# Design review: a nanobody against a YfiR family protein from Campylobacterota

The target is a YfiR family protein from a Campylobacterota bacterium, and the binder is a nanobody. Residues are numbered sequentially along each chain shown.

Target sequence: MRKILFSLILTVQVLAFDTPTAAKIFNKIFNEMSMQTPIRVYCINAKYQKVIQLAKDLKLEKNVTFADIVLVDALSEIPKGKHPIIFTTNLSVFRKNTHAIGAFYWEHGRPKIVFLQSRLQKHNITLSKSFQRYIVKELP

Starting binder sequence: DVQLVESGGGLVQPGGSLRLSCAASESISDTDWMAWYRQGPGEQRELVAVILIFDFTNYADSVKGRFTISRDNAKNMVYLLMSNLRPEDTAVYYCNRPGEGPWGQGTQVTVSS

Computed backbone of the complex, before any changes:
């Protein structure tokens, strides 16, 4: 039972989170943040660089000073100098870095999307009306 | 735990169509990923279709172009529209949230050759 359930979870994540599907998801997320297209994304993570390159309205940005947003999967991927806001795929980054205004992450095999209200306000980020339901007042 | 009840299976000739339904006992979140699986005779259970956040969908190669997953979160329903059915689609079909048990009893689809 547990081994079968674990295998099915891995299969769903591989099928559902292939590069083209992930590109559609992140394209939608970043478009809902009131930024002008193409949205310039700084990212050093090789997997997510491919995702950004496939996304319709996103552009991989090699220089962090020209980026609109930083995408990271780990604390080690956060730029050391001045950088814009962060969107993360890692709950630990979301909890620990005040520039991480939102996250898309997995919890017990289920995907979650959240934005922290205080950080949206601090960084003057407005989400679309359809994304207001993902705003939380407290860190998860 | 949410309870998921599958229905809409039956006997159908090759080339036919069926629409499967999955009724949830509790509200399904709009961020939940919902999936259809199937298990044929002597086979392991396999993922058939998934509906993701923002209603993006993905499919196993064996059903792509023939099956359509959809949902109505207001009604707590997930659907699988199956078209151009083949004998190899014969299986018990299950609806679930990936990573969550227990499984329902499923609904039998039989495609006669």
């Amino acid at each position: 039972m547990r081994k079968i359930l674990f295998s099915l979870i891995l299969t769903v994540q591989v099928l559902a989170f292939d590069t083209p599907t992930a590109a559609k998801i992140f394209n939608k997320i970043f478009n809902e943040m009131s930024m002008q297209t193409p949205i310039r994304v700084y990212c050093i993570n090789a997997k997510y660089q491919k995702v950004i390159q496939l996304a319709k309205d996103l552009k991989l940005e090699k220089n962090v000073t020209f980026a609109d947003i930083v995408l990271v999967d780990a604390l080690s991927e956060i730029p050391k100098g001045k950088h814009p806001i962060i969107f993360t795929t890692n709950l630990s980054v979301f909890r620990k870095n005040t520039h991480a205004i939102g996250a898309f992450y997995w919890e017990h095999g289920r995907p979650k999307i959240v934005f922290l209200q205080s950080r949206l306000q601090k960084h003057n980020i407005t989400l679309s009306k359809s994304f207001q339901r993902y705003i939380v007042k407290e860190l998860p | 735990d949410v309870q998921l009840v599958e229905s809409g299976g039956g006997l159908v000739q090759p080339g036919g169509s069926l629409r499967l339904s999955c009724a949830a006992s509790e509200s399904i979140s709009d961020t939940d990923w919902m999936a259809w699986y199937r298990q044929g005779p002597g086979e392991q259970r396999e993922l058939v279709a998934v509906i993701l956040i923002f209603d993006f969908t993905n499919y196993a190669d064996s059903v792509k172009g023939r099956f359509t997953i959809s949902r109505d979160n207001a009604k707590n329903m997930v659907y699988l529209l199956m078209s151009n059915l083949r004998p190899e689609d014969t299986a018990v079909y299950y609806c679930n949230r990936p990573g969550e048990g227990p499984w329902g009893q499923g609904t039998q689809v039989t495609v006669s050759s």

Every structure and every binding outcome described here was computed, and none was measured.

## Trial 1: P98Q + G99E

The starting design served as the first reference. Both mutations fell in CDR3. P98 rested against the target's V12, while G99 made only slight contact with the target's I9. P98Q brought in a longer, polar side chain, and G99E a negative charge.

In the presence of P98Q + G99E, predicted binding to the target appeared unaffected, and the reference stayed as it was. Q98 now lay against the target's R110 and E99 against L8, while the binder's W33 lost A16 and its Y37 lost V12. The gains and losses probably offset one another.

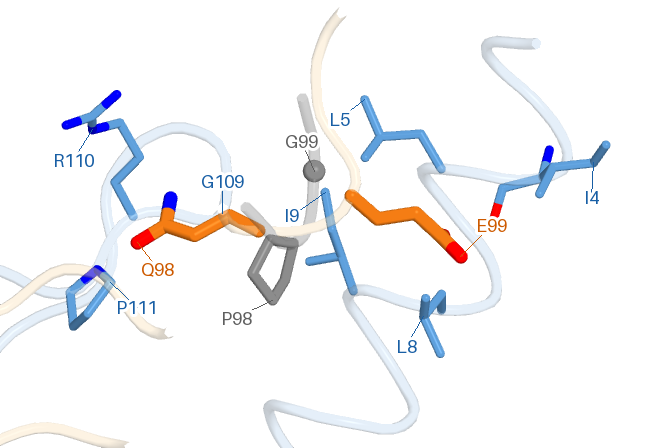
P98Q + G99E, with the old side chains in gray, the new ones in orange and target residues including L8, I9 and R110 in blue. Only one of the repeated predictions is pictured each time, with dashes for its possible hydrogen bonds; the text goes by what most predictions agree on, which may be fewer bonds.

## Trial 2: F54G + Y59F

Both residues sit in CDR2. F54 was in contact with the target's I25, K28, I29, F131 and Y134. Y59 only grazed L15. F54G removed the whole side chain, and Y59F removed just a hydroxyl.

With F54G + Y59F, binding came out much weaker than for the reference in the predictions, so the reference was kept. The model gave no reliable placement for this variant, so its contacts cannot be read. Glycine has no side chain with which to replace the nonpolar contacts of F54, which is a likely reason, though Y59F was not tested separately.

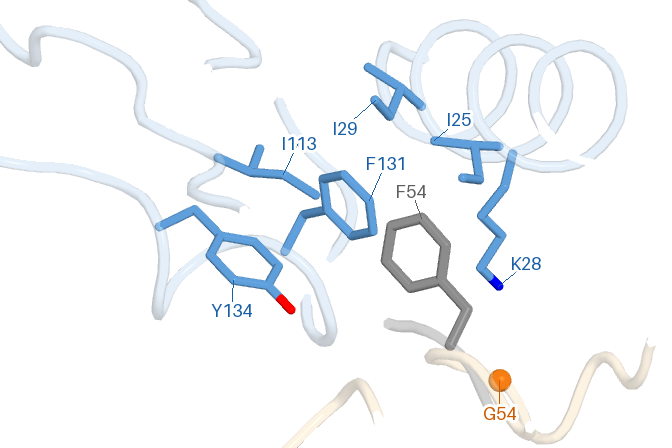
F54G, shown with the target's I25, K28, I29, I113, F131 and Y134.

## Trial 3: L52Y + F56Q

These are two more CDR2 positions. L52 leaned on the target's A16, and F56 covered K24 and I25. L52Y introduced a larger aromatic ring with a hydroxyl, while F56Q replaced an aromatic ring with a polar amide.

L52Y + F56Q appeared to impair predicted binding to the target, and the reference did not change. The binder's placement moved. Y52 met T21 instead of A16, and Q56 kept K24 but lost I25. Elsewhere, W33 lost A16, and Y37 lost L8 and V12. Glutamine is a poor partner for a nonpolar residue such as I25, which may explain part of the loss.

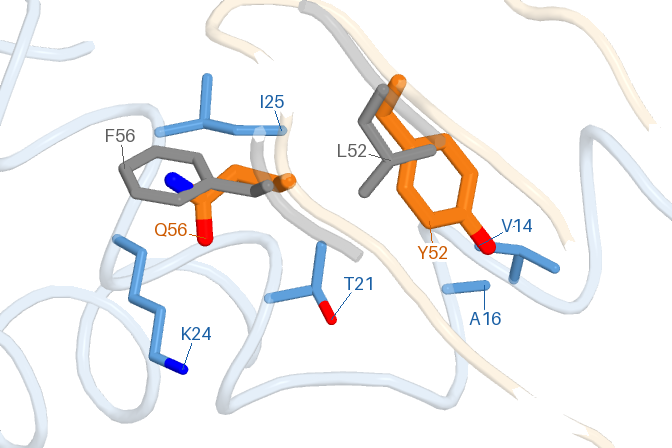
L52Y + F56Q, shown with the target's A16, T21, K24 and I25.

## Trial 4: T31I + F54M

T31, in CDR1, touched the target's Y134. F54 again had its five partners: I25, K28, I29, F131 and Y134. T31I exchanged a small polar side chain for a nonpolar one, and F54M exchanged an aromatic ring for a flexible, nonpolar chain.

With T31I + F54M in place, predicted binding to the target was weaker than for the reference, which was retained. M54 held on to I25, K28, I29 and F131 but not Y134. I31 had only marginal contact with R133, and the neighboring I53 lost I25. Both mutated positions had given up Y134, and the loss of aromatic character at position 54 may have contributed.

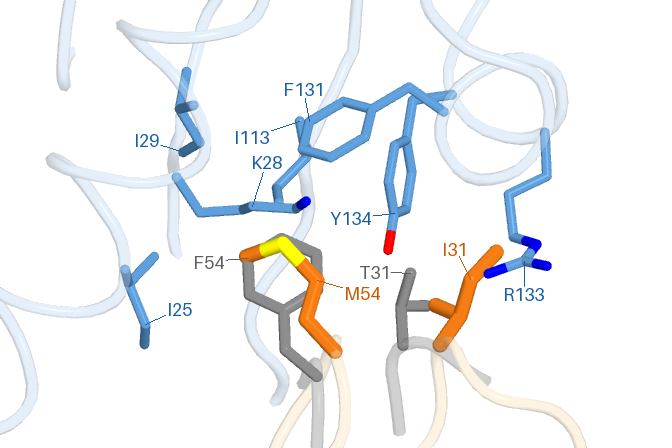
T31I + F54M, shown with the target's I25, K28, I29, F131, R133 and Y134.

## Trial 5: I53A + Y59S

I53, in CDR2, nestled against the target's I25 and F104. Y59 had its slight contact with L15. Both mutations made the side chain smaller.

The binder with I53A + Y59S was predicted to underperform the reference, so the reference stood. A53 only brushed I113, and S59 had no lasting contact. There were gains nearby: F54 reached I113, F56 reached K28, and N58 hydrogen-bonded to D18. They evidently did not compensate. Alanine is probably too small to fill the nonpolar space that I53 had occupied.

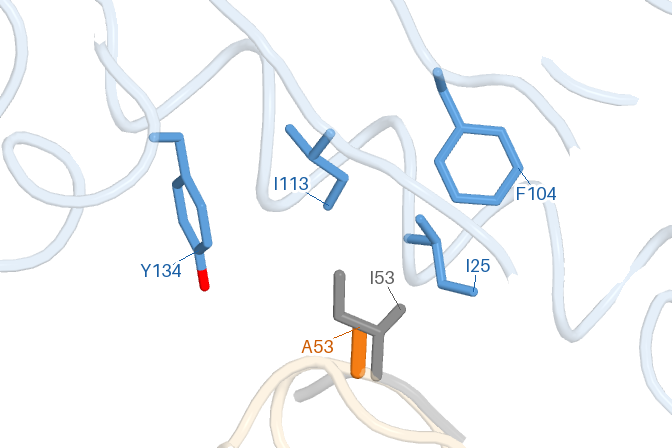
I53A, shown with the target's I25, F104, I113 and Y134.

## Trial 6: D32E + F54Y

D32, in CDR1, came just within reach of the target's R110. F54 was placed as before, among I25, K28, I29, F131 and Y134. D32E kept the negative charge on a longer side chain, and F54Y kept the ring but added a hydroxyl.

In the presence of D32E + F54Y, predicted binding to the target appeared greatly diminished, and the reference was unchanged. No trustworthy placement emerged, so there are no new contacts to compare. One possible reason is that the added hydroxyl is poorly suited to the nonpolar surroundings of F54, but D32E could also have contributed.

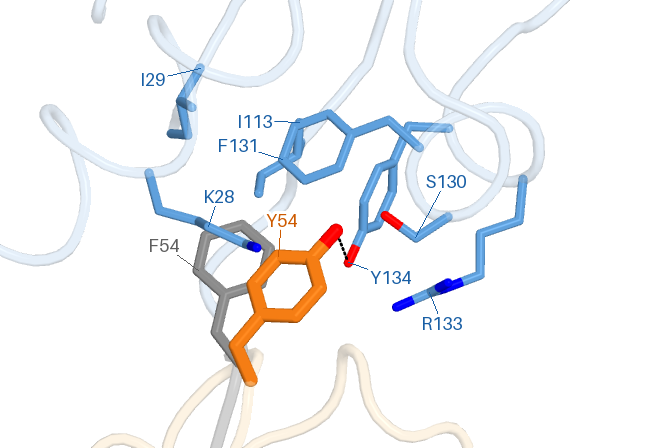
F54Y, shown with the target's K28, I29, I113, F131, R133 and Y134.

## Trial 7: F56W + Y59K

F56 covered the target's K24 and I25, and Y59 touched L15 lightly. F56W enlarged the aromatic group, while Y59K replaced an aromatic ring with a positively charged chain.

With F56W + Y59K, binding came out weaker than for the reference in the predictions, and the reference was kept. W56 still met K24 and I25, but K59 found no stable partner. The placement moved: T31 and F54 gained I113, while F54 lost I29, and Y37 and P98 both lost V12. The bulk of tryptophan may have disturbed its neighbors, although Y59K cannot be excluded as a cause.

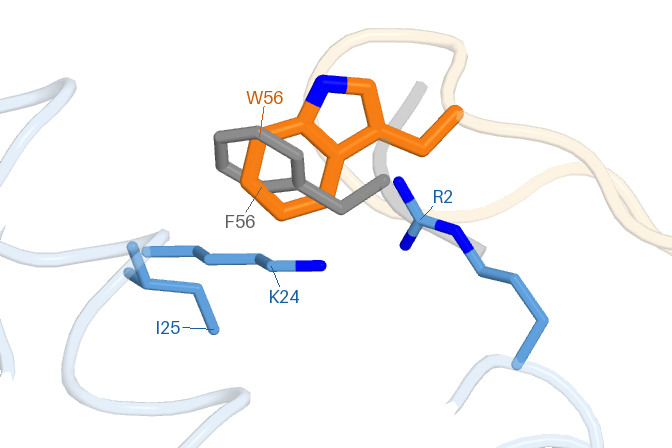
F56W, shown with the target's R2, K24 and I25.

## Trial 8: Y59S + G99T

Y59 in CDR2 and G99 in CDR3 each made only faint contact, with the target's L15 and I9 respectively. Y59S shortened one side chain, and G99T added a small one.

Y59S + G99T appeared to have no effect on predicted binding to the target, and the reference remained in place. S59 had no lasting contact, and T99 lightly touched G109. Little contact was at stake at either position, which fits the result. It also makes I53A the likelier source of the loss in trial 5, where Y59S was present too.

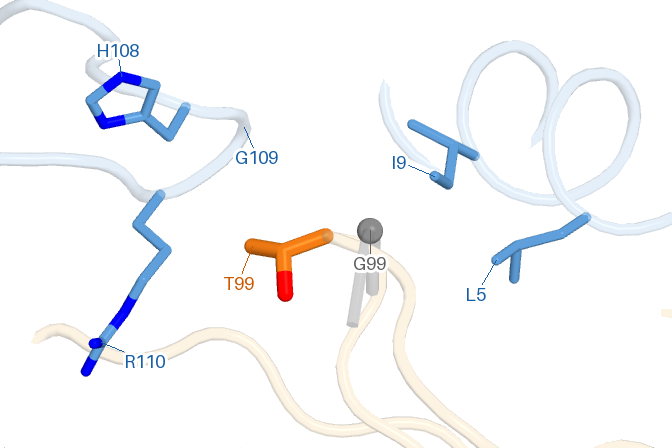
G99T, shown with the target's I9, H108, G109 and R110.

## Trial 9: N58Y + R97L

N58, in CDR2, hydrogen-bonded to the backbone of the target's L15 and lay against that residue. R97, in CDR3, sat against R110, placing two positive charges close together. N58Y brought in a larger aromatic side chain with a hydroxyl, and R97L a neutral, nonpolar one.

With N58Y + R97L in place, predicted binding to the target was stronger than for the reference, and this variant became the new reference. Y58 contacted T21 and hydrogen-bonded to it, and L97 still lay against R110. The placement moved, and Y37 lost L8. Relief of the repulsion between R97 and R110 is a plausible contributor, but the two mutations were not separated.

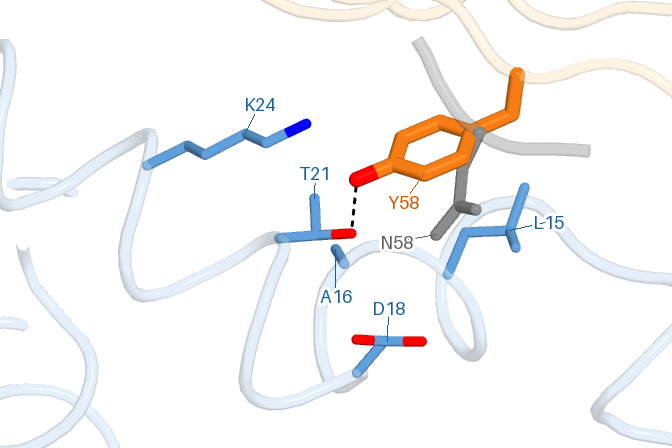
N58Y, shown with the target's L15, A16, D18, T21 and K24.

## Trial 10: D30F + Y58V

In the new reference, D30 of CDR1 formed a salt bridge with the target's R133 and both touched and hydrogen-bonded to Y134. Y58 of CDR2 contacted T21 and hydrogen-bonded to it. D30F and Y58V both put nonpolar side chains in these places.

The binder with D30F + Y58V was predicted to underperform the reference, which was carried forward unchanged. F30 lay against R133, and V58 had no stable contact. Neither new side chain can form a hydrogen bond, and F30 has no charge to pair with R133, so the loss of these polar interactions probably mattered.

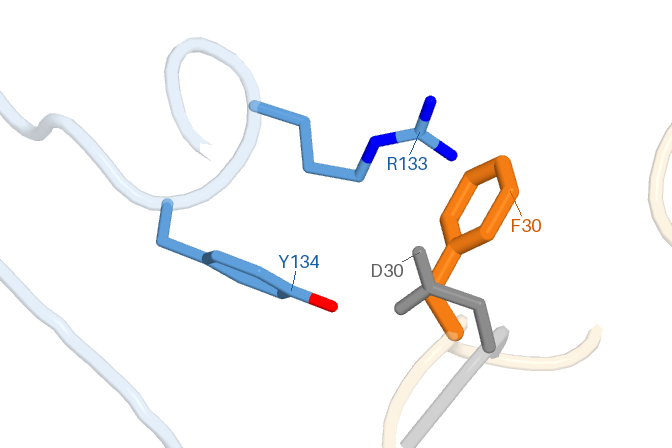
D30F, shown with the target's R133 and Y134.

## Trial 11: W33P + L52I

W33, in CDR1, spread over the target's V12, A16, W106 and P111. L52, in CDR2, had only a slight contact with T21. W33P replaced a large aromatic side chain with a compact, rigid one, and L52I was a subtle change of shape.

In the presence of W33P + L52I, predicted binding to the target appeared enhanced, and the variant became the reference. The placement moved, leaving P33 against P111 alone and I52 against F17. P33 touched fewer residues than W33 had, so the contacts do not clearly explain the gain.

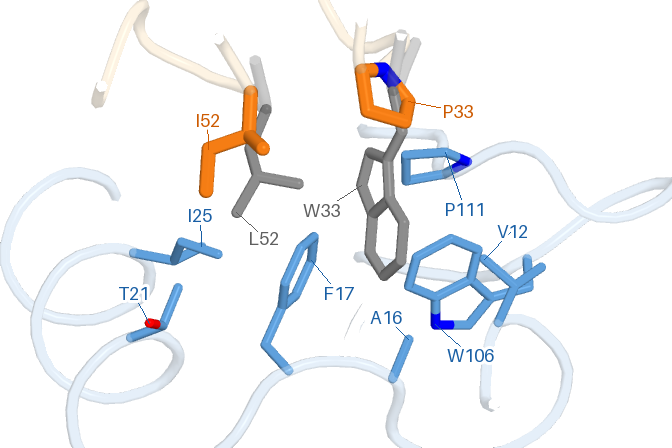
W33P + L52I, shown with the target's V12, F17, T21, W106 and P111.

## Trial 12: F54T + F56E

F54 still engaged the target's I25, K28, I29, F131 and Y134, and F56 still covered K24 and I25. F54T put a small polar side chain at the first position, and F56E a negative charge at the second, near the positively charged K24.

With F54T + F56E, binding came out much weaker than for the reference in the predictions, so the reference stayed. The model could not place the variant reliably. Two aromatic side chains were lost together, and any attraction between E56 and K24 evidently did not make up for them.

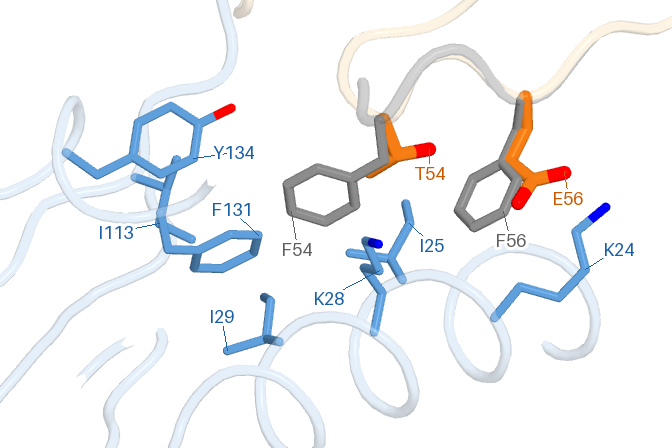
F54T + F56E, laid onto the earlier design's pose and shown with the target's K24, I25, K28, I29, F131 and Y134.

## Trial 13: G99I + G101R

Neither of these CDR3 glycines had a lasting contact with the target in the reference. G99I introduced a branched nonpolar side chain, and G101R a long, positively charged one.

G99I + G101R appeared to improve predicted binding to the target, and the variant became the reference. The placement moved. I99 now rested on G109, while R101 made no lasting contact. The new nonpolar contact favors I99 as the contributor, but G101R was not tested without it.

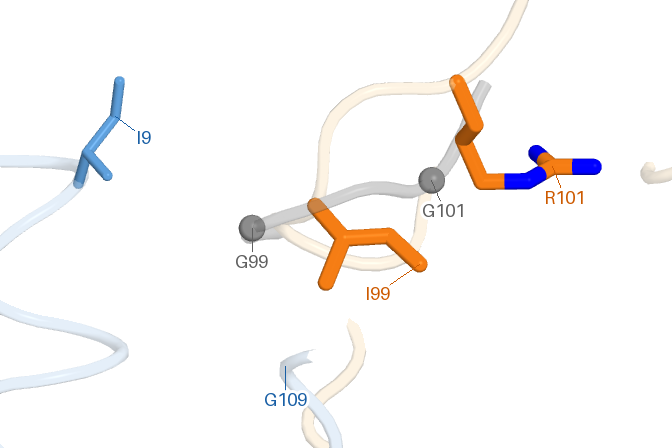
G99I + G101R, shown with the target's I9 and G109.

## Trial 14: T31N + F56L

By this stage T31 hydrogen-bonded to the backbone of the target's P111 as well as touching Y134. F56 remained on K24 and I25. T31N put in a larger polar side chain, and F56L a nonpolar one without a ring.

With T31N + F56L in place, predicted binding to the target was weaker than for the reference, which was retained. N31 touched and hydrogen-bonded to Y134 but no longer bonded to P111, and L56 kept only K24. The placement moved, with I53 and F54 gaining I113, while D30 lost its contacts with R133 and Y134. The missing polar contacts of D30 may account for part of the loss.

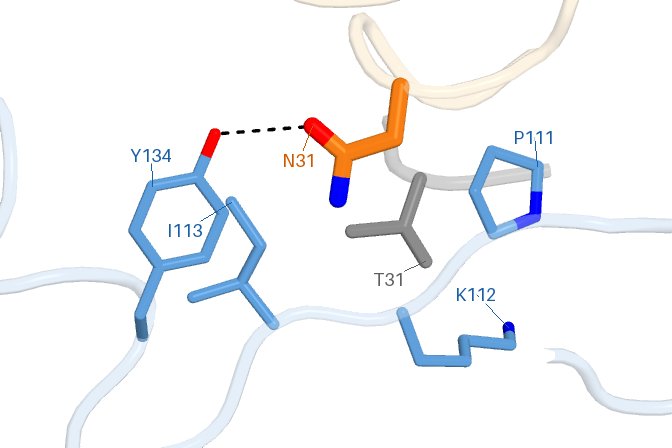
T31N, shown with the target's P111, K112, I113 and Y134.

## Trial 15: T31D + I99F

T31 had its hydrogen bond to the backbone of the target's P111 and its contact with Y134, and I99 rested on G109. T31D added a negative charge near R133, and I99F added an aromatic ring.

The binder with T31D + I99F was predicted to underperform the reference, so no change was carried forward. D31 formed a salt bridge with R133 and a hydrogen bond to Y134, but D30 lost those same interactions. F99 touched G109 and R110, D32 touched R110, and I53 and F54 reached I113. The new charge seems to have taken over the role of D30 rather than added to it.

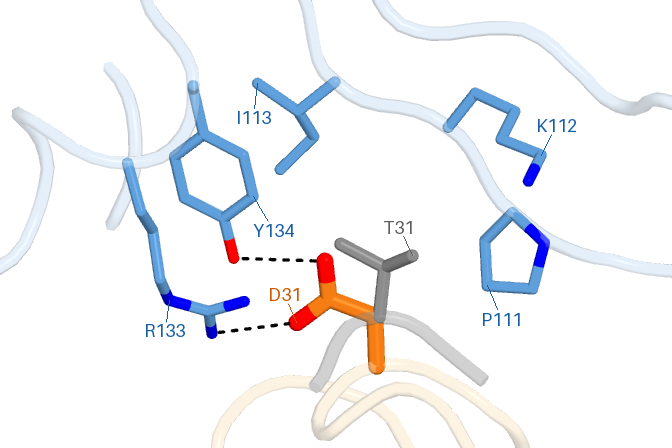
T31D, shown with the target's P111, K112, I113, R133 and Y134.

## Trial 16: T31A + L97H

T31 was placed as in the previous trial, and L97 of CDR3 lay against the target's R110. T31A removed the hydroxyl, and L97H replaced a nonpolar side chain with a polar ring.

In the presence of T31A + L97H, predicted binding to the target appeared diminished, and the reference was kept. A31 barely reached P111. H97 touched R110 and gained a hydrogen bond to it, but the placement moved and brought the binder's R101 close to R110, like charge against like charge. That repulsion, together with the lost T31 hydrogen bond, may explain the result.

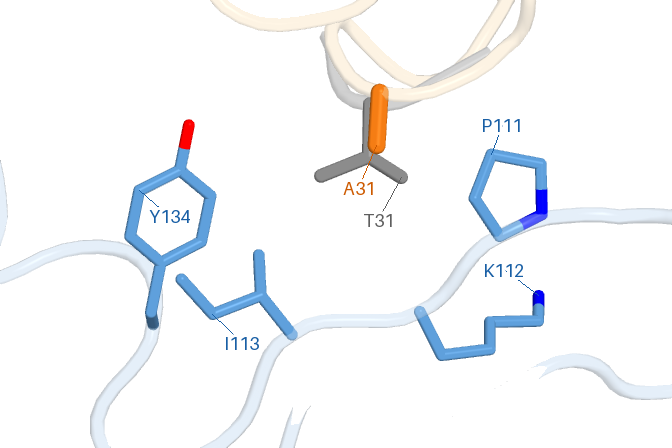
T31A, shown with the target's P111, K112, I113 and Y134.

## The final design

The best design overall was the variant from trial 13, which carries N58Y, R97L, W33P, L52I, G99I and G101R. Its binding was predicted to be far stronger than that of the starting design, and its interface was modelled with confidence.

Final binder sequence: DVQLVESGGGLVQPGGSLRLSCAASESISDTDPMAWYRQGPGEQRELVAVIIIFDFTYYADSVKGRFTISRDNAKNMVYLLMSNLRPEDTAVYYCNLPIERPWGQGTQVTVSS

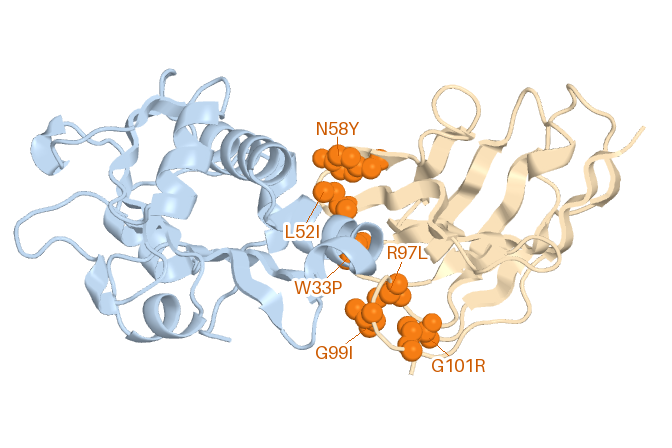
The whole final complex, with the target in pale blue, the binder in pale orange and the side chains that differ from the start as orange spheres.

## What this target wants from a binder

The predictions favor an aromatic, nonpolar center in CDR2. Position 54 should stay phenylalanine, set among the target's I25, K28, I29, F131 and Y134: glycine, methionine, tyrosine and threonine all appeared in weaker variants. Position 56 also favors phenylalanine, over K24 and I25, since glutamine, tryptophan, glutamate and leucine did no better. Each of these mutations came with a partner, so their individual costs remain uncertain. Isoleucine at position 53 suits I25 and F104, and shrinking it is best avoided.

At the CDR1 edge, the predictions favor a negative charge at D30 to pair with R133, and a threonine at T31 to bond with the backbone of P111. Isoleucine, asparagine, aspartate and alanine at position 31 all came with weaker predicted binding, again alongside other mutations. A second acid there is no clear gain if it merely displaces D30.

Near R110, a positive charge is best avoided. Leucine at position 97 accompanied an improvement, and D32 forms a salt bridge with R110 in the final model. Tyrosine at position 58 is favored for its contacts with L15 and T21 and its hydrogen bonds to T21 and K24. Position 99 tolerated glutamate and threonine, and isoleucine there accompanied a gain, whereas phenylalanine appeared in a weaker variant. Proline at 33 and isoleucine at 52 are worth keeping as a pair, because their separate effects are unknown.